Client: How does a binder grip a surface where greasy side chains sit among positive charges? My target is the PTS system tagatose-specific transporter subunit IIA-TPr from Enterobacteriaceae, and I have an 89-residue minibinder.

Target: MLEILAGDIPLPAGEEPQPAPQFDEEATFTLRNPHGLHARPSAVLVKAVKQWRSQIRVENLDTRSAIVDAKNLMRVVSLGAKQGHRLHFMASGNDAQQALKAIGDAFNAGLGEIAAQPQQVSQEAVKTKRSWLSRIFS

Starting binder: DNYFLAALVEFYMSPMADFPEARRFFRRLVRRYGLGEEELNRFFFEFMEREMDLFLDFYMAESPREKRRILREIMRRFRRFVREEKRRQ

Predicted structure:
């Protein structure tokens, strides 16, 4: 279950899997978030990416993930990104350089988390690993 | 693929399940429409695709009060979505 190839995930209508990547700019950033790229930092990242007109793609070098659209929150979750993983961004378009700089700034700012306390132990992080459905009916 | 779909929904639904009102809402919704796990996951996945910006706002909100406000809108729209999907059956 850990790796889903792009061909195994339905694409939106009218969109094709990307060919061999061509890009104007690239950058690699290391995820520092202690709990990985869970819902909130994923949303912060995607929102930062969506502000730019360039096509922006991302892959997780440490999980050997598929290259996915960085503007799609559901695809970003497929990266399986954890603390210390290297995320490789590829941008194509007139604002590609500015987009990658802004993405790097978002990573450096902690994707909405690190300013809060990098060493803080979150009680939510120690939850039992029951499905969300079982929690609803428990 | 249902296996991938369930994992994806689990990833995004867990923060909502922390709110008692969300748990009550989904319990009532499942009972009202007789939803199985697979159907609920499929409906939620399709709904998330349509309402991605609303979910982004929910995850980015920092206060529980703001999260609850957005959560109520998510629940309202999802109920409407489910009602319409079941009408087509």
């Amino acid at each position: 279950m850990l790796e889903i190839l792009a061909g195994d995930i339905p694409l939106p209508a009218g969109e094709e899997p990307q060919p061999a990547p061509q890009f104007d700019e690239e950058a690699t950033f290391t995820l520092r978030n202690p709990h990985g790229l869970h819902a909130r930092p994923s949303a912060v990242l995607v929102k930062a990416v969506k502000q730019w007109r360039s096509q922006i793609r991302v892959e997780n070098l440490d999980t050997r993930s598929a290259i996915v659209d960085a503007k799609n929150l559901m695809r970003v979750v497929s990266l399986g990104a954890k603390q210390g993983h290297r995320l490789h961004f590829m941008a194509s378009g007139n604002d590609a350089q500015q987009a990658l700089k802004a993405i790097g700034d978002a990573f450096n700012a902690g994707l909405g988390e690190i300013a809060a306390q990098p060493q803080q132990v979150s009680q939510e992080a120690v939850k039992t690993k029951r499905s969300w459905l079982s929690r609803i009916f428990s | 693929d249902n296996y991938f779909l369930a994992a994806l929904v689990e990833f995004y639904m867990s923060p909502m399940a922390d709110f008692p009102e969300a748990r009550r809402f989904f319990r009532r919704l499942v009972r009202r429409y007789g939803l199985g796990e697979e159907e609920l996951n499929r409906f939620f996945f399709e709904f998330m695709e349509r309402e991605m910006d609303l979910f982004l706002d929910f995850y980015m909100a920092e206060s529980p009060r703001e999260k609850r406000r957005i959560l109520r809108e998510i629940m309202r729209r999802f109920r409407r979505f489910v009602r319409e999907e079941k009408r087509r059956q």

Consultant: It has to cover nonpolar groups without stranding charged ones. Here the target offers hydrophobic patches around Leu73 and Trp132, bordered by lysines and arginines. All structures and effects we discuss are computed, and real binding may differ.

Client: What do the binder swaps p.Phe11Leu and p.Glu49Phe do?

Consultant: Together they are predicted to be deleterious. Phe11 starts against target His38, Ala39 and Val77, and Glu49 against target Met74. The variant has no reliable pose, so neither swap can be singled out.

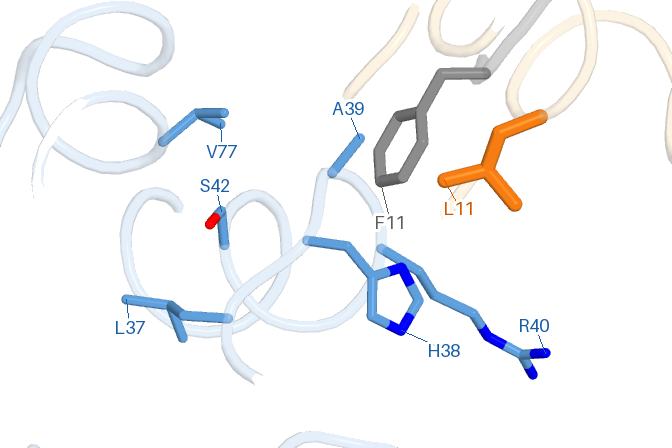
The p.Phe11Leu swap near target His38, Ala39 and Val77, with the old side chain gray, the new one orange and target residues blue. Here and below, any dashes link polar atoms that lie close in one sampled model; only those that persist from model to model count as bonds in the text.

Client: And p.Asp18Thr with p.Glu62Pro?

Consultant: That is a poorer predicted binder. The original acids pair with target Arg135 and Arg40, respectively. No dependable pose emerges, but losing those charges is a plausible cause.

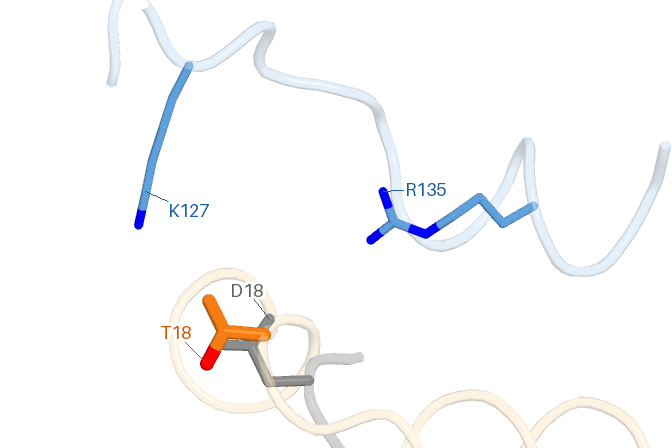
The p.Asp18Thr swap beside target Lys127 and Arg135.

Client: How about p.Pro15Arg, p.Asn41Gly, p.Phe45Lys and p.Tyr59Trp?

Consultant: They are expected to reduce affinity. Pro15 and Asn41 have little target contact, whereas Phe45 covers target Met74 and Tyr59 meets target Ala39, Ala43 and Leu73. The new pose is uncertain, though adding positive charge near a basic surface may hurt.

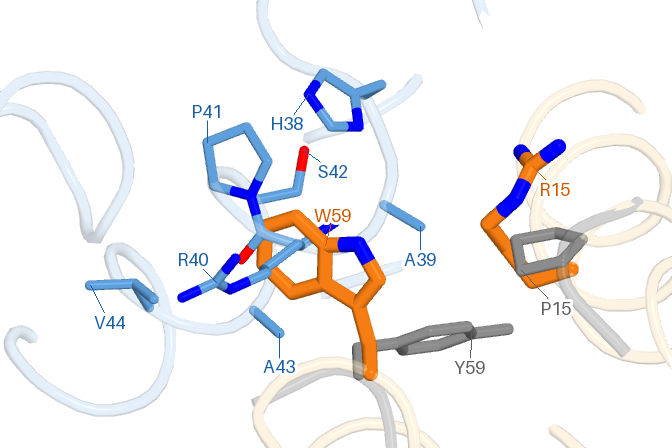
The p.Tyr59Trp and p.Pro15Arg swaps overlaid on the starting pose, near target Ala39, Arg40 and Ala43.

Client: What about p.Tyr12Leu and p.Phe45Tyr?

Consultant: This pair is predicted to be strongly beneficial and becomes the current lead. Tyr12 touches target Ala39, Leu73 and Val77 and hydrogen-bonds to the Leu73 backbone. Leu12 gives up that bond and trades Val77 for Met74, which Tyr45 also covers, as Phe45 did. Leucine may fit this nonpolar patch more comfortably, but the contacts don't explain so large a gain.

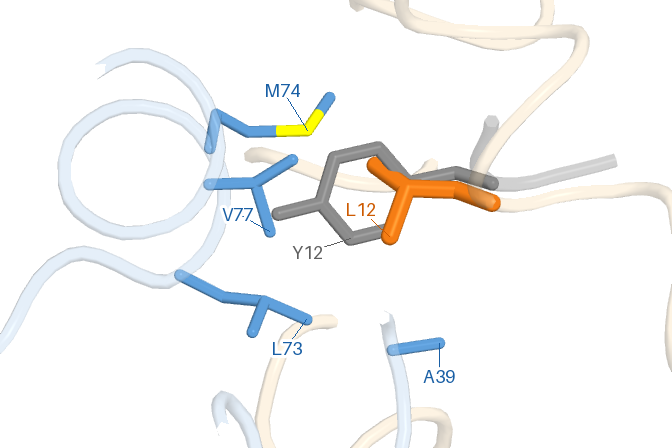
The p.Tyr12Leu swap among target Ala39, Leu73, Met74 and Val77.

Client: On that lead, what follows from p.Glu10Ile and p.Tyr59Leu?

Consultant: Affinity is expected to fall. Ile10 lies against target Arg130 and Leu133 instead of Ser131 and Trp132, and cannot make Glu10's hydrogen bond to the Trp132 backbone. Leu59 no longer reaches target Leu73. Binder Val9 and Met13 also leave Trp132, suggesting a looser hold there.

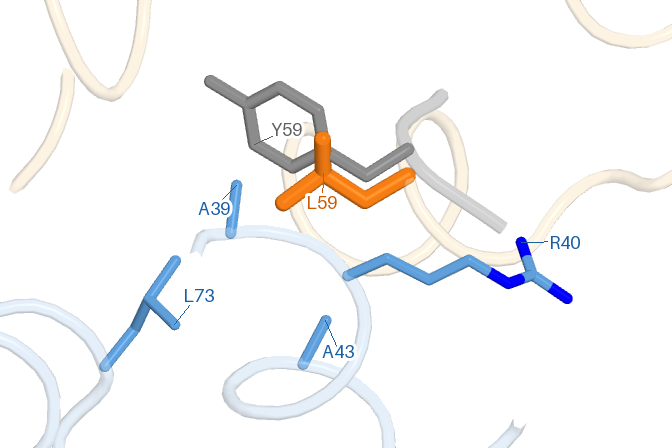
The p.Tyr59Leu swap near target Ala39, Arg40, Ala43 and Leu73.

Client: And p.Leu40Phe with p.Glu62Asp?

Consultant: They give a better predicted binder, and both carry forward. Binder position 40 switches from target Trp132 to Phe137. Asp62 forms a salt bridge with target Arg40, which Glu62 only grazes in the preceding lead. The shorter acid may place its charge better, although either swap could be responsible.

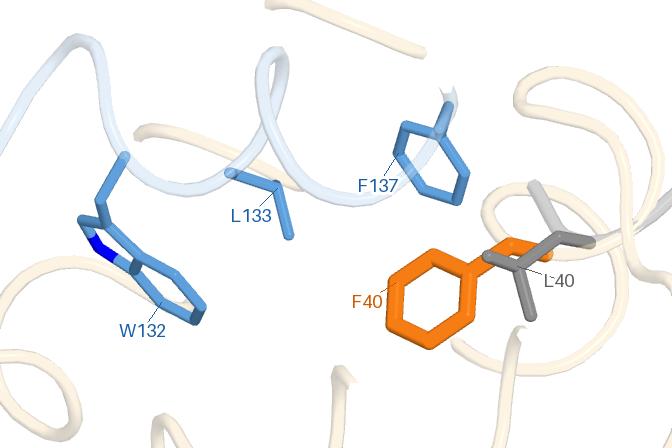
The p.Leu40Phe swap beside target Trp132, Leu133 and Phe137.

Client: What happens with p.Phe26Met and p.Glu37Ala?

Consultant: The prediction is neutral, so the lead stays. Phe26 rests on target Trp132 and Glu37 on target Phe137, while neither replacement keeps a steady contact. Those interactions appear dispensable here.

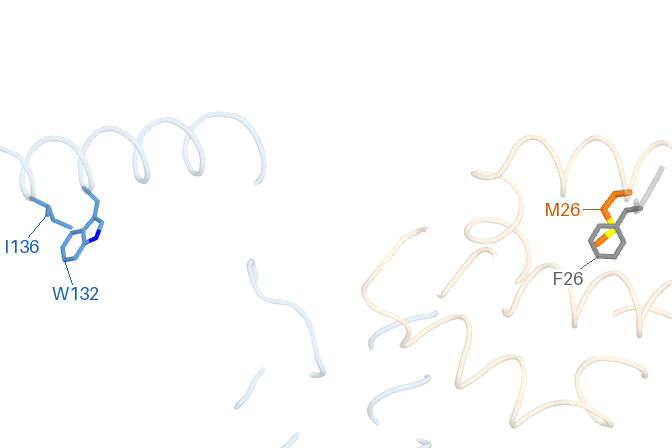
The p.Phe26Met swap near target Trp132 and Ile136.

Client: How do p.Leu8Val, p.Ala17Ile and p.Met52Gln fare?

Consultant: They are expected to enhance affinity, and all join the current lead. Val8 adds target Met74 and Ser78 to Leu8's Val77 contact, and Ile17 keeps target Trp132 while reaching Lys129. Gln52 retains methionine's packing against target Asn72 and Leu73, and hydrogen-bonds to the backbone of Lys71 and Leu73. An amide plausibly suits this exposed backbone, though its share of the gain is unknown.

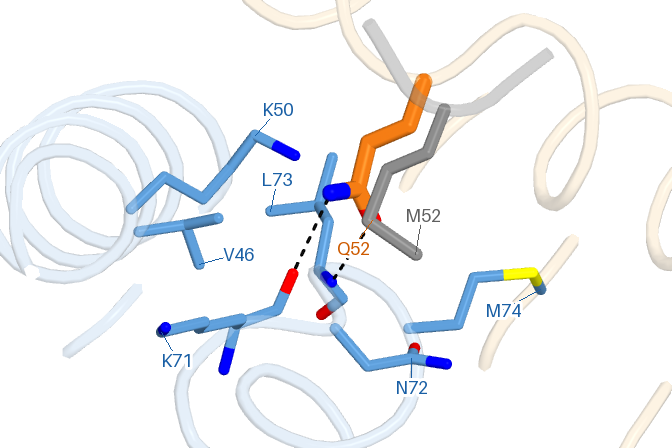
The p.Met52Gln swap beside target Lys71, Asn72 and Leu73.

Client: And p.Ile17Thr, p.Asp18Glu and p.Glu37Tyr?

Consultant: Predicted affinity is essentially unchanged, and none is kept. Thr17 holds target Trp132 but loses Lys129, and Glu18 drops Asp18's salt bridge to that lysine. Tyr37 adds target Ser134 alongside Phe137, perhaps compensating.

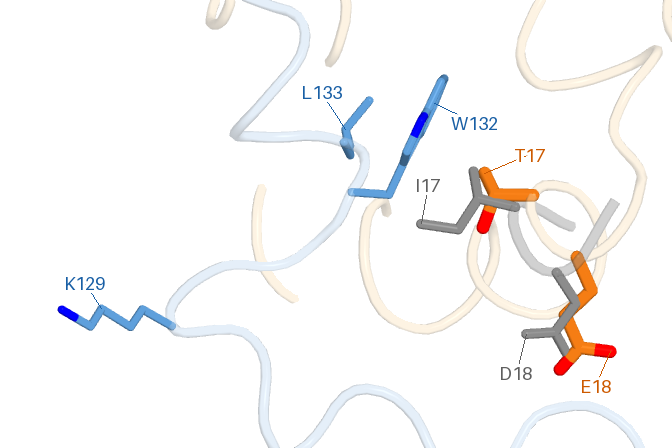
The p.Ile17Thr and p.Asp18Glu swaps near target Lys129, Trp132 and Leu133.

Client: What about p.Tyr45Phe, p.Gln52Met and p.Met60Glu?

Consultant: This is a much poorer predicted binder, without a trustworthy pose. The swaps remove the hydroxyl that bonds to target Arg75 and the amide that bonds to target backbone. They also put an acid where Met60 covers target Ala43, Val44 and Lys47. Since the starting design tolerates Phe45 and Met52, burying that charge is a reasonable suspect.

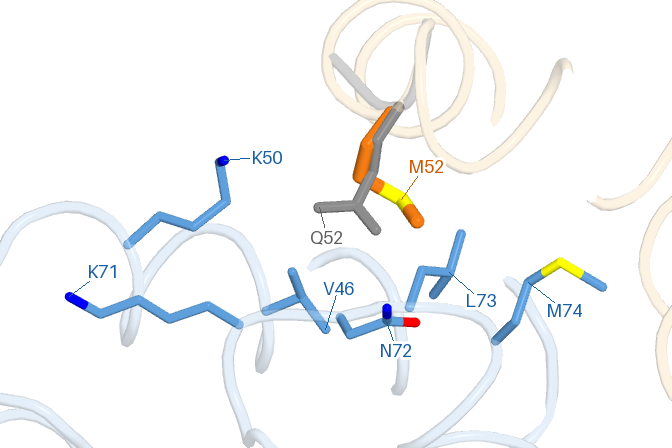
The p.Gln52Met swap overlaid on the lead's pose, near target Lys71, Asn72 and Leu73.

Client: And p.Glu37Asp, p.Glu49Arg and p.Gln52Arg?

Consultant: Expected affinity drops sharply. In the lead, Glu37 touches target Phe137, Glu49 hydrogen-bonds to target Asn72, and Gln52 engages the neighboring backbone. The variant cannot be placed with confidence, but its arginines may be repelled by target Lys50, Lys71 and Arg75.

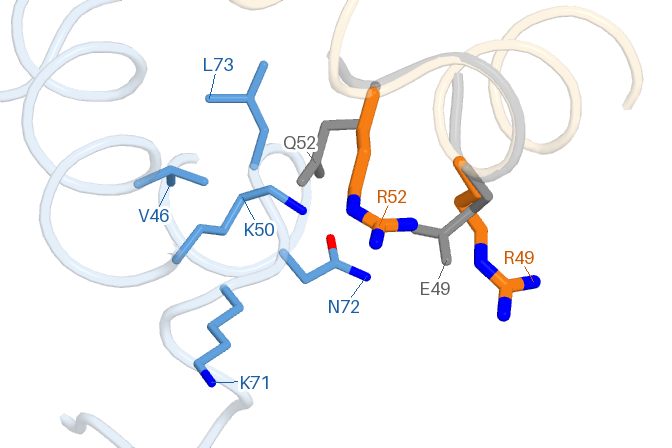
The p.Gln52Arg and p.Glu49Arg swaps overlaid on the lead's pose, near target Lys50, Lys71 and Asn72.

Client: What do p.Asp53Glu and p.Met60Val do?

Consultant: They are predicted to be neutral, leaving the lead in place. Glu53 preserves the salt bridge to target Lys50. Val60 covers target Ala43, Val44 and Lys47 as methionine does, and its backbone still bonds to Arg40. Keeping the chemical character seems sufficient at these positions.

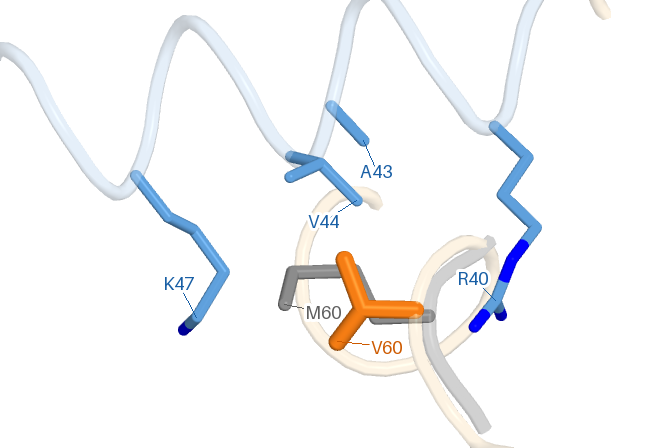
The p.Met60Val swap against target Arg40, Ala43, Val44 and Lys47.

Client: How about p.Leu12Ile with p.Met13Gln?

Consultant: The pair is predicted to be severely deleterious. Leu12 spans target Ala39, Leu73, Met74 and Val77, but Ile12 retains only Met74. Gln13 gives up target Leu133 and just brushes Trp132, and the binder shifts. Isoleucine's branch near the backbone may fit badly, though the polar glutamine could also matter.

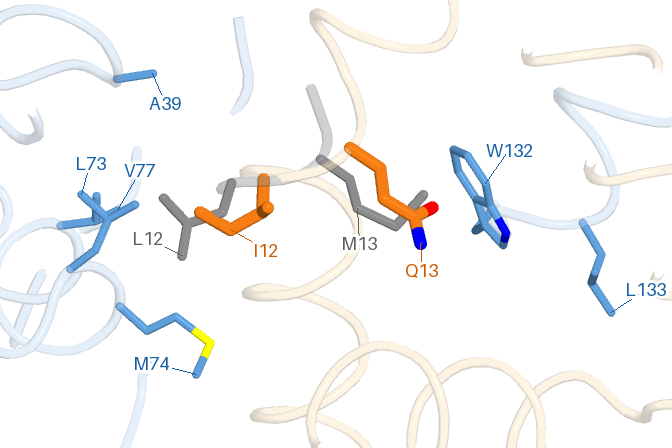
The p.Leu12Ile and p.Met13Gln swaps near target Ala39, Leu73, Met74, Val77, Trp132 and Leu133.

Client: And p.Phe11Trp with p.Gln52Val?

Consultant: They make a poorer predicted binder. Trp11 keeps target His38 and Val77 but loses Leu37. Val52 only skims target Lys50 and Leu73, and its side chain cannot replace glutamine's hydrogen bonds, a likely cost.

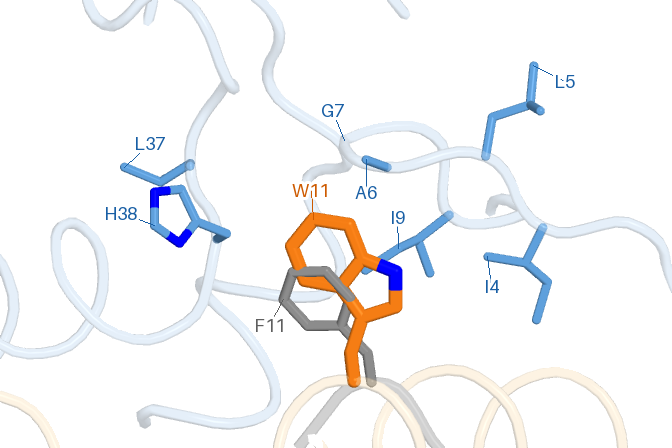
The p.Phe11Trp swap near target Leu37 and His38.

Client: What about p.Leu5Phe and p.Phe11Leu?

Consultant: No real change in affinity is expected, and neither is adopted. Leu5 hardly meets target Met74, and Phe5 has no stable contact. Leu11 keeps target His38 and Val77, exchanging Leu37 for Ala39. A ring seems unnecessary there, which casts suspicion on p.Glu49Phe in the first variant, although the background differs.

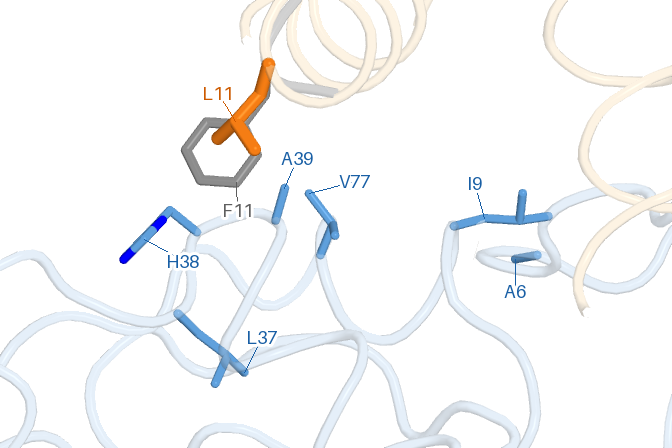
The p.Phe11Leu swap among target Leu37, His38, Ala39 and Val77.

Client: And p.Phe11Val, p.Phe40Leu, p.Tyr59His and p.Met60Val?

Consultant: The set is predicted to be beneficial and becomes the current lead. Val11 contacts target His38, Ala39 and Val77, while the restored Leu40 leaves target Phe137 for Trp132 and Leu133. His59 keeps target Ala39, loses Ala43 and Leu73, and bonds through its backbone to Arg40. Val60 matches methionine's contacts. The pose shifts, and binder Val9 and Glu10 regain target Trp132, so smaller side chains may collectively allow better seating.

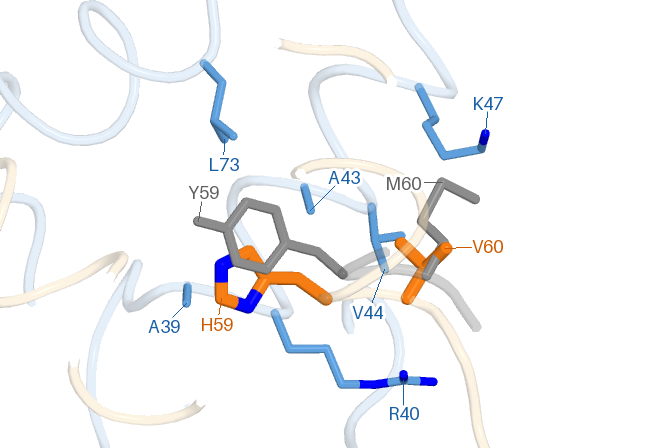
The p.Met60Val and p.Tyr59His swaps near target Ala39, Arg40, Ala43, Val44 and Lys47.

Client: What comes of p.Val11Lys, p.Val30Ile, p.Tyr45Arg and p.Leu56Lys?

Consultant: They are expected to reduce affinity greatly, and no convincing pose results. Val30 touches target Phe137, and isoleucine is a mild replacement. The other swaps put positive charge where Val11 covers target Val77, Tyr45 bonds to target Arg75, and Leu56 nestles among target Ala43, Val46, Lys47, Lys50 and Leu73. Charge burial and repulsion are both plausible.

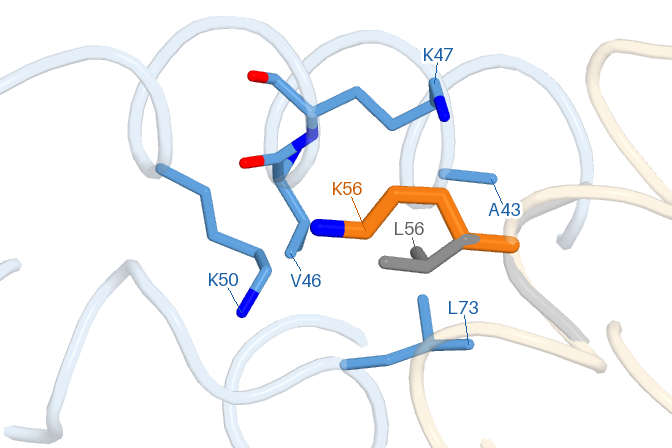
The p.Leu56Lys swap overlaid on the lead's pose, among target Ala43, Val46, Lys47, Lys50 and Leu73.

Client: Which design is best overall?

Consultant: The current lead, a far better predicted binder than the start, with a confidently modelled interface. It carries p.Leu8Val, p.Phe11Val, p.Tyr12Leu, p.Ala17Ile, p.Phe45Tyr, p.Met52Gln, p.Tyr59His, p.Met60Val and p.Glu62Asp.

Final binder: DNYFLAAVVEVLMSPMIDFPEARRFFRRLVRRYGLGEEELNRFFYEFMEREQDLFLDFHVADSPREKRRILREIMRRFRRFVREEKRRQ

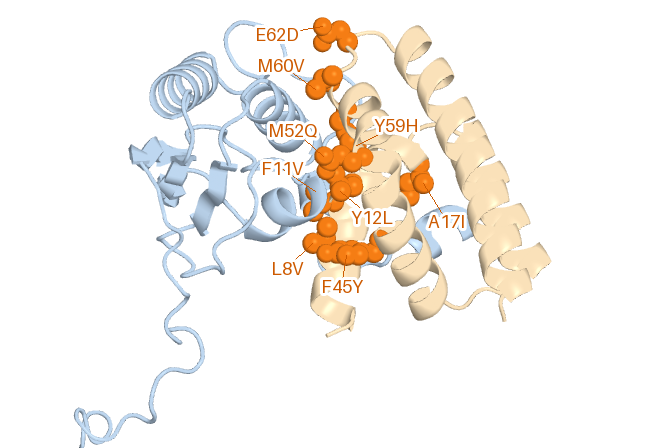
The final complex, with the target pale blue, the binder pale orange and side chains that differ from the start as orange spheres.

Client: So what does this target want?

Consultant: The predictions favor compact hydrophobic side chains at binder positions 8, 11, 12, 56 and 60, covering the target surface around Ala39, Ala43, Leu73, Met74 and Val77, with leucine preferred at 12. Binder Val9, Met13, Ile17 and Leu40 gather around target Trp132, whose backbone bonds to binder Glu10.

They also favor polar partners at the edges: Gln52 for the backbone of target Lys71 and Leu73, Tyr45 and Glu49 for target Arg75, and acids at 18, 53, 57 and 62 for target Arg135, Lys50, Lys47 and Arg40, respectively.

They argue against adding lysine or arginine at the interface, placing charge on the nonpolar patches, or removing the amide at 52. Every variant combines swaps, so these preferences remain inferences.